# Mutating an antibody Fv against a DUF465 domain-containing protein

The target is a DUF465 domain-containing protein from Pseudomonadota.

Target sequence: MDGEFDETALKRRLEDLQIEHRTLDEEVSALAACGVSDQLKLVRLKRRKLALKDEIYRLEDILNPDIIA

Starting Fv, numbered sequentially along each chain: VH: QVQLVQSGAEVKKPGSSVKVSCKASGYITSYKEFHWVRQAPGQGLEWIGYIDMDYGTAEYNQNFKDKATITADESTNTAYMELSSLRSEDTAFYFCARYDLIPLYWGQGTTVTVSS VL: DIQLTQSPSSLSASVGDRVTMSCKSSQSLLSIFSGRNYLAWYQQKPGKAPKLLIYWASRLQSGVPSRFSGSGSGTDFTLTISSLQPEDIATYYCHQGDHPLTFGGGTKLEIK

Every structure and outcome here is a computer prediction, and nothing has been measured in a lab.

## Step 1: VL H99Q

VL H99Q scores level with the starting design. VL His99, in CDR-L3, lies against target Arg44 and hydrogen-bonds to it, whereas glutamine only grazes it. Arg44 also loses its salt bridge to VH Glu59, but gains one to VH Glu33 and a hydrogen bond to the backbone of VL Gly97. This exchange of partners may explain the tie. The starting sequence remains the working design.

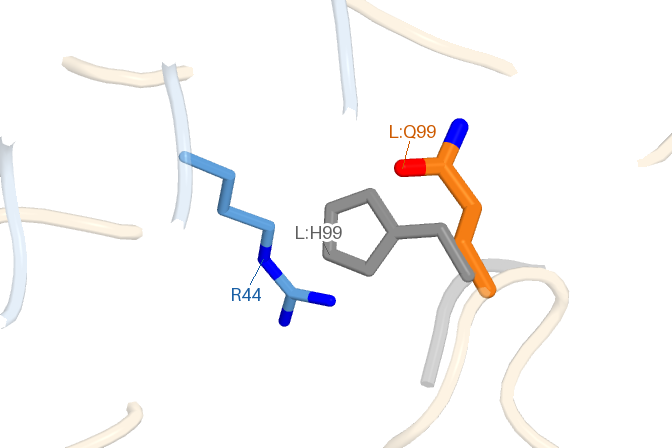
VL H99Q beside target Arg44, with the old side chain gray, the new one orange and target residues blue. These views use one predicted model apiece and draw its polar contacts as dashes; only those that persist from model to model count as bonds in the text.

## Step 2: VH Y27E + VH L101W

This pair is expected to make little difference. In CDR-H1, VH Tyr27 hydrogen-bonds to target Glu55 and Arg58; glutamate gives up Glu55 but forms a salt bridge with Arg58. In CDR-H3, VH Trp101 covers the same target patch as leucine: Leu17, Ala51, Leu52 and Glu55. The larger ring thus finds little new surface to bury. Neither mutation is kept.

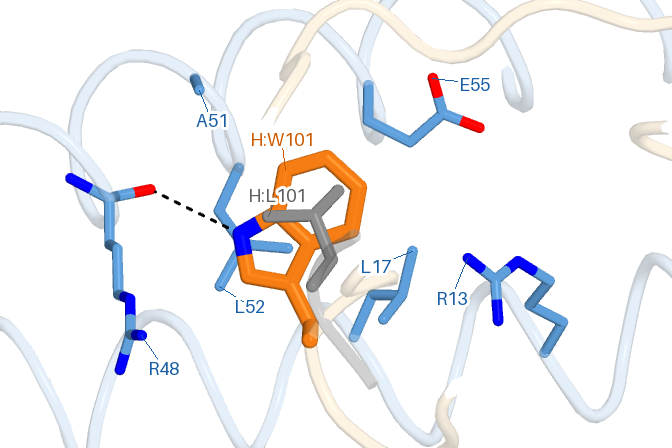
VH L101W among target Arg13, Leu17, Arg48, Ala51, Leu52 and Glu55.

## Step 3: VH T57D + VL Y38R

With VH T57D + VL Y38R, the Fv is predicted to bind better. VH Thr57 in CDR-H2 has no lasting contact, while aspartate forms a salt bridge with target Arg47. In CDR-L1, VL Tyr38 trades its hydrogen bond and packing with target Glu20 for an arginine salt bridge to Glu27.

Each mutation places an opposite charge beside a charged part of the target, a plausible source of the gain, though their shares cannot be separated here. Both enter the working design.

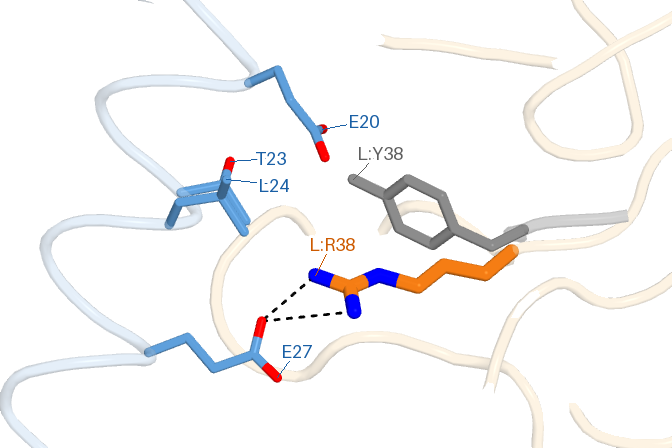
VL Y38R near target Glu20, Thr23, Leu24 and Glu27.

## Step 4: VL Y55N + VL R59Q

The prediction is essentially unchanged by VL Y55N + VL R59Q. Framework residue VL Tyr55 hydrogen-bonds to target Arg12 and Asp16. VL Arg59, in CDR-L2, bridges to Asp16 but sits near the like charge of Arg12. Neither replacement holds on to the target.

The Fv shifts, and the backbones of VH Ile28 and Ser30 find hydrogen bonds to target Arg58 and Glu55. These, with relief of the charge repulsion, may offset the losses. The working design stays as it is.

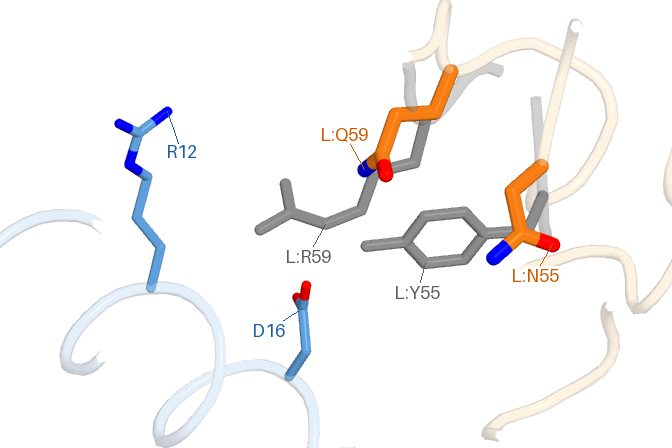
VL R59Q and VL Y55N with target Arg12 and Asp16.

## Step 5: VH Y99W

VH Y99W is expected to help. Tyrosine at this CDR-H3 position makes no consistent contact, but tryptophan rests against target Arg48. A broad aromatic ring suits arginine's flat, charged end and long aliphatic stem.

CDR-H1 also resettles: VH Ser30 exchanges its hydrogen bond to target Asp54 for bonds to Glu55, and VH Tyr31 leaves Arg48. The benefit belongs to this one mutation, but may come partly through that rearrangement. Trp99 joins the working design.

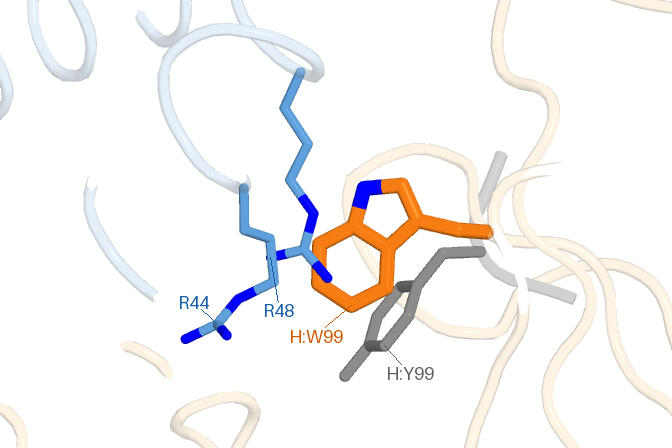
VH Y99W beside target Arg44 and Arg48.

## Step 6: VH Y55N + VL Y55R

This combination scores far below the working design. It removes VH Tyr55, which lies against target Arg47 from CDR-H2, and VL Tyr55, which touches and hydrogen-bonds to target Asp16. The variant cannot be placed reliably on the target, so its new contacts are unknown.

Step 4 tolerated losing VL Tyr55 in another setting. Suspicion therefore falls on the missing VH ring or on the added VL arginine near target Arg12. Both tyrosines stay.

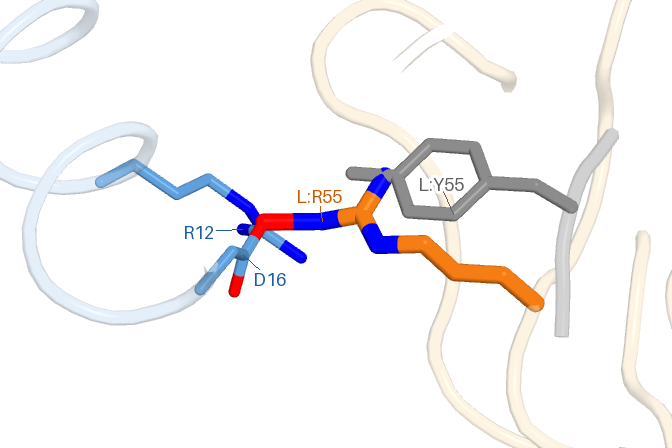
VL Y55R with target Arg12 and Asp16.

## Step 7: VH S30R + VL R59E

VH S30R + VL R59E is predicted to bind much worse, with no dependable binding geometry. VH Ser30 nestles against target Ala51, Asp54 and Glu55 and hydrogen-bonds to Glu55 and Arg58, a niche that arginine may be too large for. Glutamate at VL 59 would meanwhile turn the salt bridge with target Asp16 into a repulsion. Either could be responsible, and the pair is dropped.

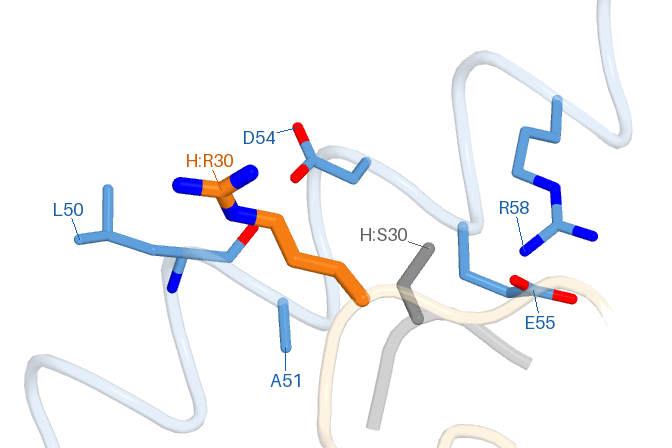
VH S30R, laid onto the earlier design's pose, near target Leu50, Ala51, Asp54, Glu55 and Arg58.

## Step 8: VL R38S

On its own, VL R38S is expected to hurt badly. In the current working design, VL Arg38 forms its salt bridge with target Glu20, and the short, neutral serine loses touch with the target. Across the interface, VH Ser30 also loses its hydrogen bonds to target Glu55.

Reach and positive charge at VL 38 appear to help seat the whole Fv, which supports a role for this arginine in the gain at step 3. It is retained.

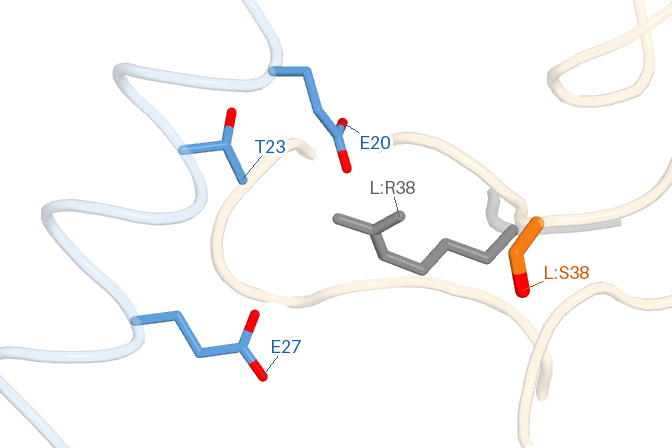
VL R38S facing target Glu20, Thr23 and Glu27.

## Step 9: VL R36V + VL L101M

These mutations score about even with the working design. VL Arg36 in CDR-L1 leans on target Ile19 without a salt bridge, and valine gives up that contact. In CDR-L3, VL Leu101 has no regular partner, and methionine only brushes target Arg48. VL Asp98 picks up a salt bridge to target Arg44.

Both positions look peripheral, although gains and losses could be cancelling. Neither mutation is carried forward.

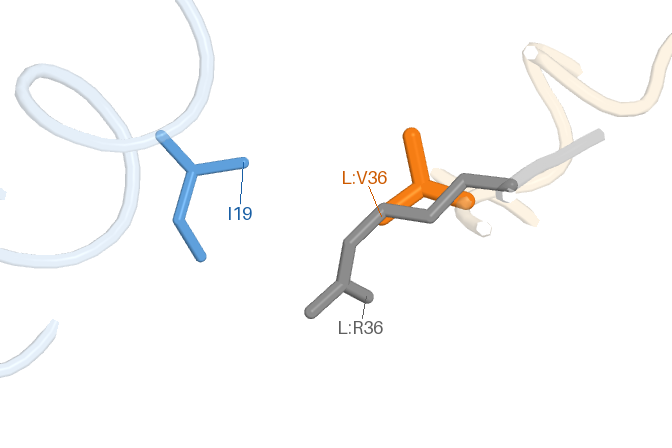
VL R36V beside target Ile19.

## Step 10: VH D57A + VL R38S

Predicted binding is far worse with VH D57A + VL R38S, and the Fv finds no trustworthy placement. The side chains that bridge to target Arg47 and Glu20 are both gone. Because VL R38S alone already causes a large drop, this step cannot show how much VH Asp57 contributes. The working design keeps both charges.

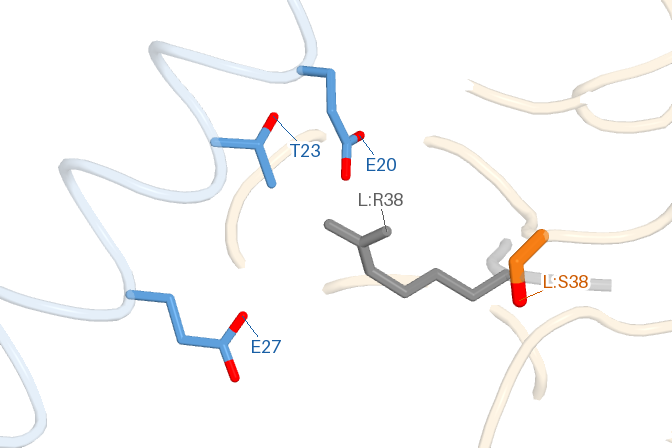
VL R38S with target Glu20, Thr23 and Glu27.

## Step 11: VH S30P + VL F33L

This variant scores below the working design. VH Pro30 still touches target Ala51 and Glu55, but has neither a hydroxyl nor a backbone NH, and serine's hydrogen bonds disappear. In CDR-L1, VL Phe33 spans target Thr23, Glu26, Glu27 and Ala30, while leucine reaches only the glutamates.

Lost hydrogen bonding and reduced coverage of the helix are both plausible costs. The pair is set aside.

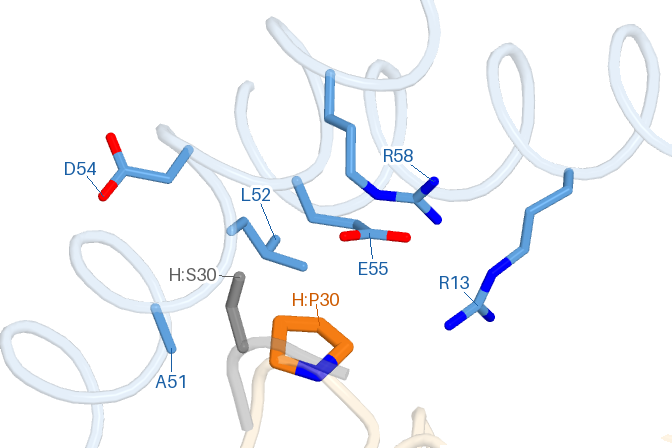
VH S30P among target Arg13, Ala51, Leu52, Asp54, Glu55 and Arg58.

## Step 12: VH E33R

A large drop in predicted binding follows VH E33R. VH Glu33, in CDR-H1, lies against target Arg48 and forms a salt bridge with it. The variant's placement is too uncertain to read, but the reversal would remove that attraction and push a positive charge toward target Arg44, Arg47 and Arg48. Glu33 stays.

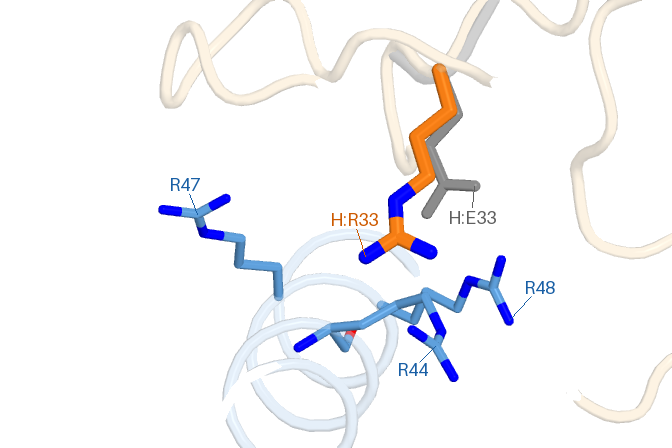
VH E33R, laid onto the earlier design's pose, near target Arg44, Arg47 and Arg48.

## Step 13: VH S30G + VL Y55G

The double glycine mutation is expected to hurt. VH Gly30 keeps only faint contact with target Ala51 and Glu55, and VL Gly55 loses tyrosine's hold on target Asp16. New interactions, including a salt bridge from VL Arg36 to Asp16, apparently fail to compensate.

Given step 4, losing serine's hydrogen bonds is a reasonable suspect, but glycine could also loosen the VL framework. Neither is adopted.

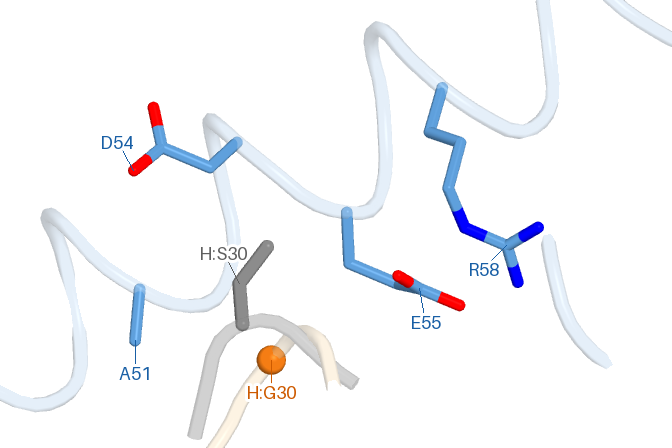
VH S30G near target Ala51, Asp54, Glu55 and Arg58.

## Step 14: VH E33Q + VH D100T

VH E33Q + VH D100T scores well below the working design and yields no credible arrangement of the complex. VH Glu33 normally bridges to target Arg48, and VH Asp100 in CDR-H3 to target Arg13. The replacements are polar but neutral.

Together with step 12, this suggests that charge itself matters here, although the role of Asp100 is not isolated. Both acids are kept.

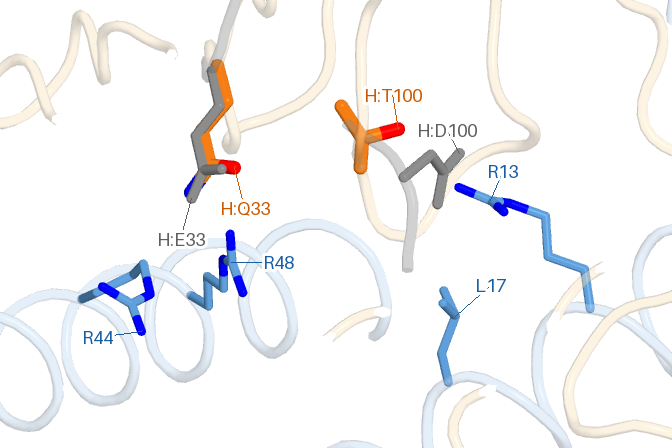
VH E33Q and VH D100T, laid onto the earlier design's pose, with target Arg13, Leu17, Arg44 and Arg48.

## Step 15: VH H35R

With VH H35R, the Fv is predicted to bind far worse. VH His35 in CDR-H1 only skims target Arg48, and arginine makes no stable contact, so the direct contacts explain little. A long, positive side chain may disturb the neighboring loops or repel Arg48; VH Ser30 does lose contacts with target Ala51 and Glu55. Histidine remains.

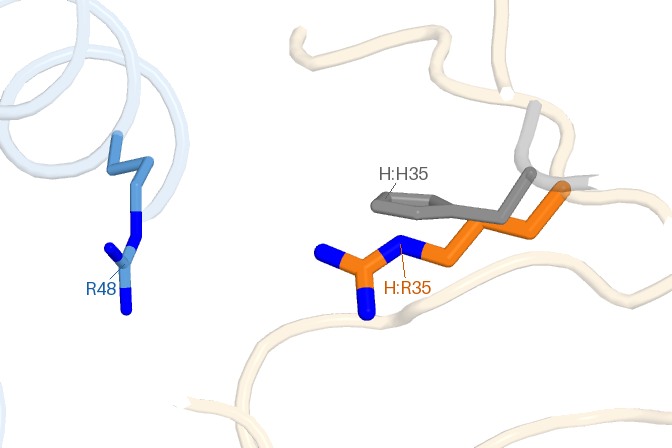
VH H35R near target Arg48.

## Step 16: VH S30N + VL R59K

Although chemically mild, VH S30N + VL R59K is expected to hurt severely, leaving the Fv's position unresolved. Lysine preserves the charge that VL Arg59 offers target Asp16, and step 4 tolerated a neutral residue there. This points tentatively to VH Asn30, which may not fit serine's hydrogen-bonding niche by target Glu55 and Arg58. The working design is unchanged.

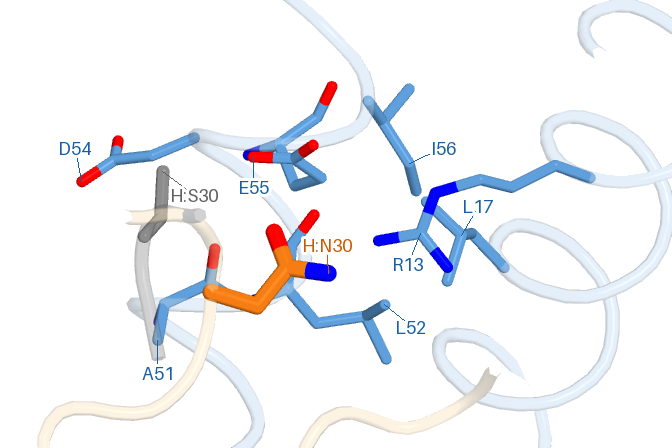
VH S30N, laid onto the earlier design's pose, with target Arg13, Leu17, Ala51, Leu52, Asp54, Glu55 and Ile56.

## Step 17: VH Y50A + VL Q61N

Predicted binding is worse for VH Y50A + VL Q61N. VH Tyr50 in CDR-H2 lies against target Arg44, which alanine cannot reach. At VL 61 in CDR-L2, glutamine and asparagine alike make only glancing contact with target Arg12.

The lost ring is the likelier cause, and VH Ser30 again gives up its hydrogen bonds to target Glu55. Both mutations are discarded.

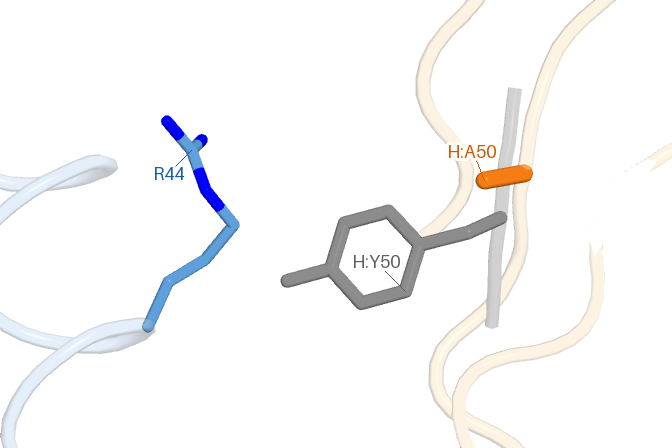
VH Y50A beside target Arg44.

## Step 18: VH Y50F + VH Y55K

These CDR-H2 mutations score below the working design. VH Phe50 retains the ring but has only slight contact with target Arg44, hinting that tyrosine's hydroxyl helps position it. VH Lys55 still lies along target Arg47, but now brings a like charge close to it. Either could account for the decline, and neither is kept.

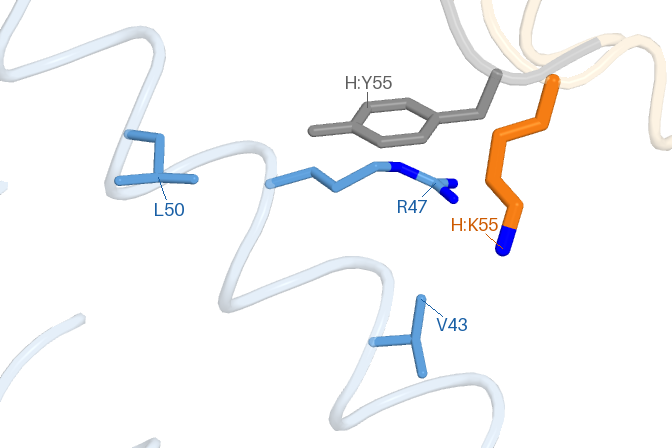
VH Y55K near target Val43, Arg47 and Leu50.

## The resulting design

The best design comes from step 5 and carries VH T57D + VH Y99W + VL Y38R. It scores far above the start, and its predicted interface is moderately confident.

Final sequence: VH: QVQLVQSGAEVKKPGSSVKVSCKASGYITSYKEFHWVRQAPGQGLEWIGYIDMDYGDAEYNQNFKDKATITADESTNTAYMELSSLRSEDTAFYFCARWDLIPLYWGQGTTVTVSS VL: DIQLTQSPSSLSASVGDRVTMSCKSSQSLLSIFSGRNRLAWYQQKPGKAPKLLIYWASRLQSGVPSRFSGSGSGTDFTLTISSLQPEDIATYYCHQGDHPLTFGGGTKLEIK

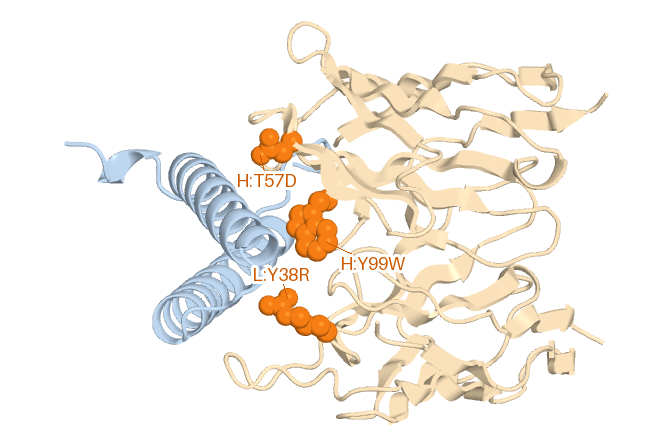
The whole final complex, with the target pale blue, the Fv pale orange and the side chains that differ from the start as orange spheres.

## What this target wants from a binder

The predictions favor acids and aromatic rings opposite target Arg44, Arg47 and Arg48. VH Glu59, Asp57 and Glu33 supply the respective salt bridges, and VH Tyr50, Tyr55 and Trp99 the rings. Single mutations support Glu33 and Trp99 most directly.

Opposite target Glu20 and Glu27, they favor a long, positive side chain, VL Arg38, with VL Phe33 covering the adjacent helix surface. VH Asp100 pairs with target Arg13, and hydrophobic VH Leu101 meets target Leu17. By target Glu55 and Arg58, a small hydrogen-bonding serine appears best at VH 30: every replacement scores lower, though always alongside another mutation.

The predictions argue against adding positive charge near the target's arginine cluster, neutralizing the acids that pair with its arginines, or shortening VL Arg38. VH 27 and 101 and VL 36, 99 and 101 appear more forgiving, but the mutations tried there bring no predicted gain.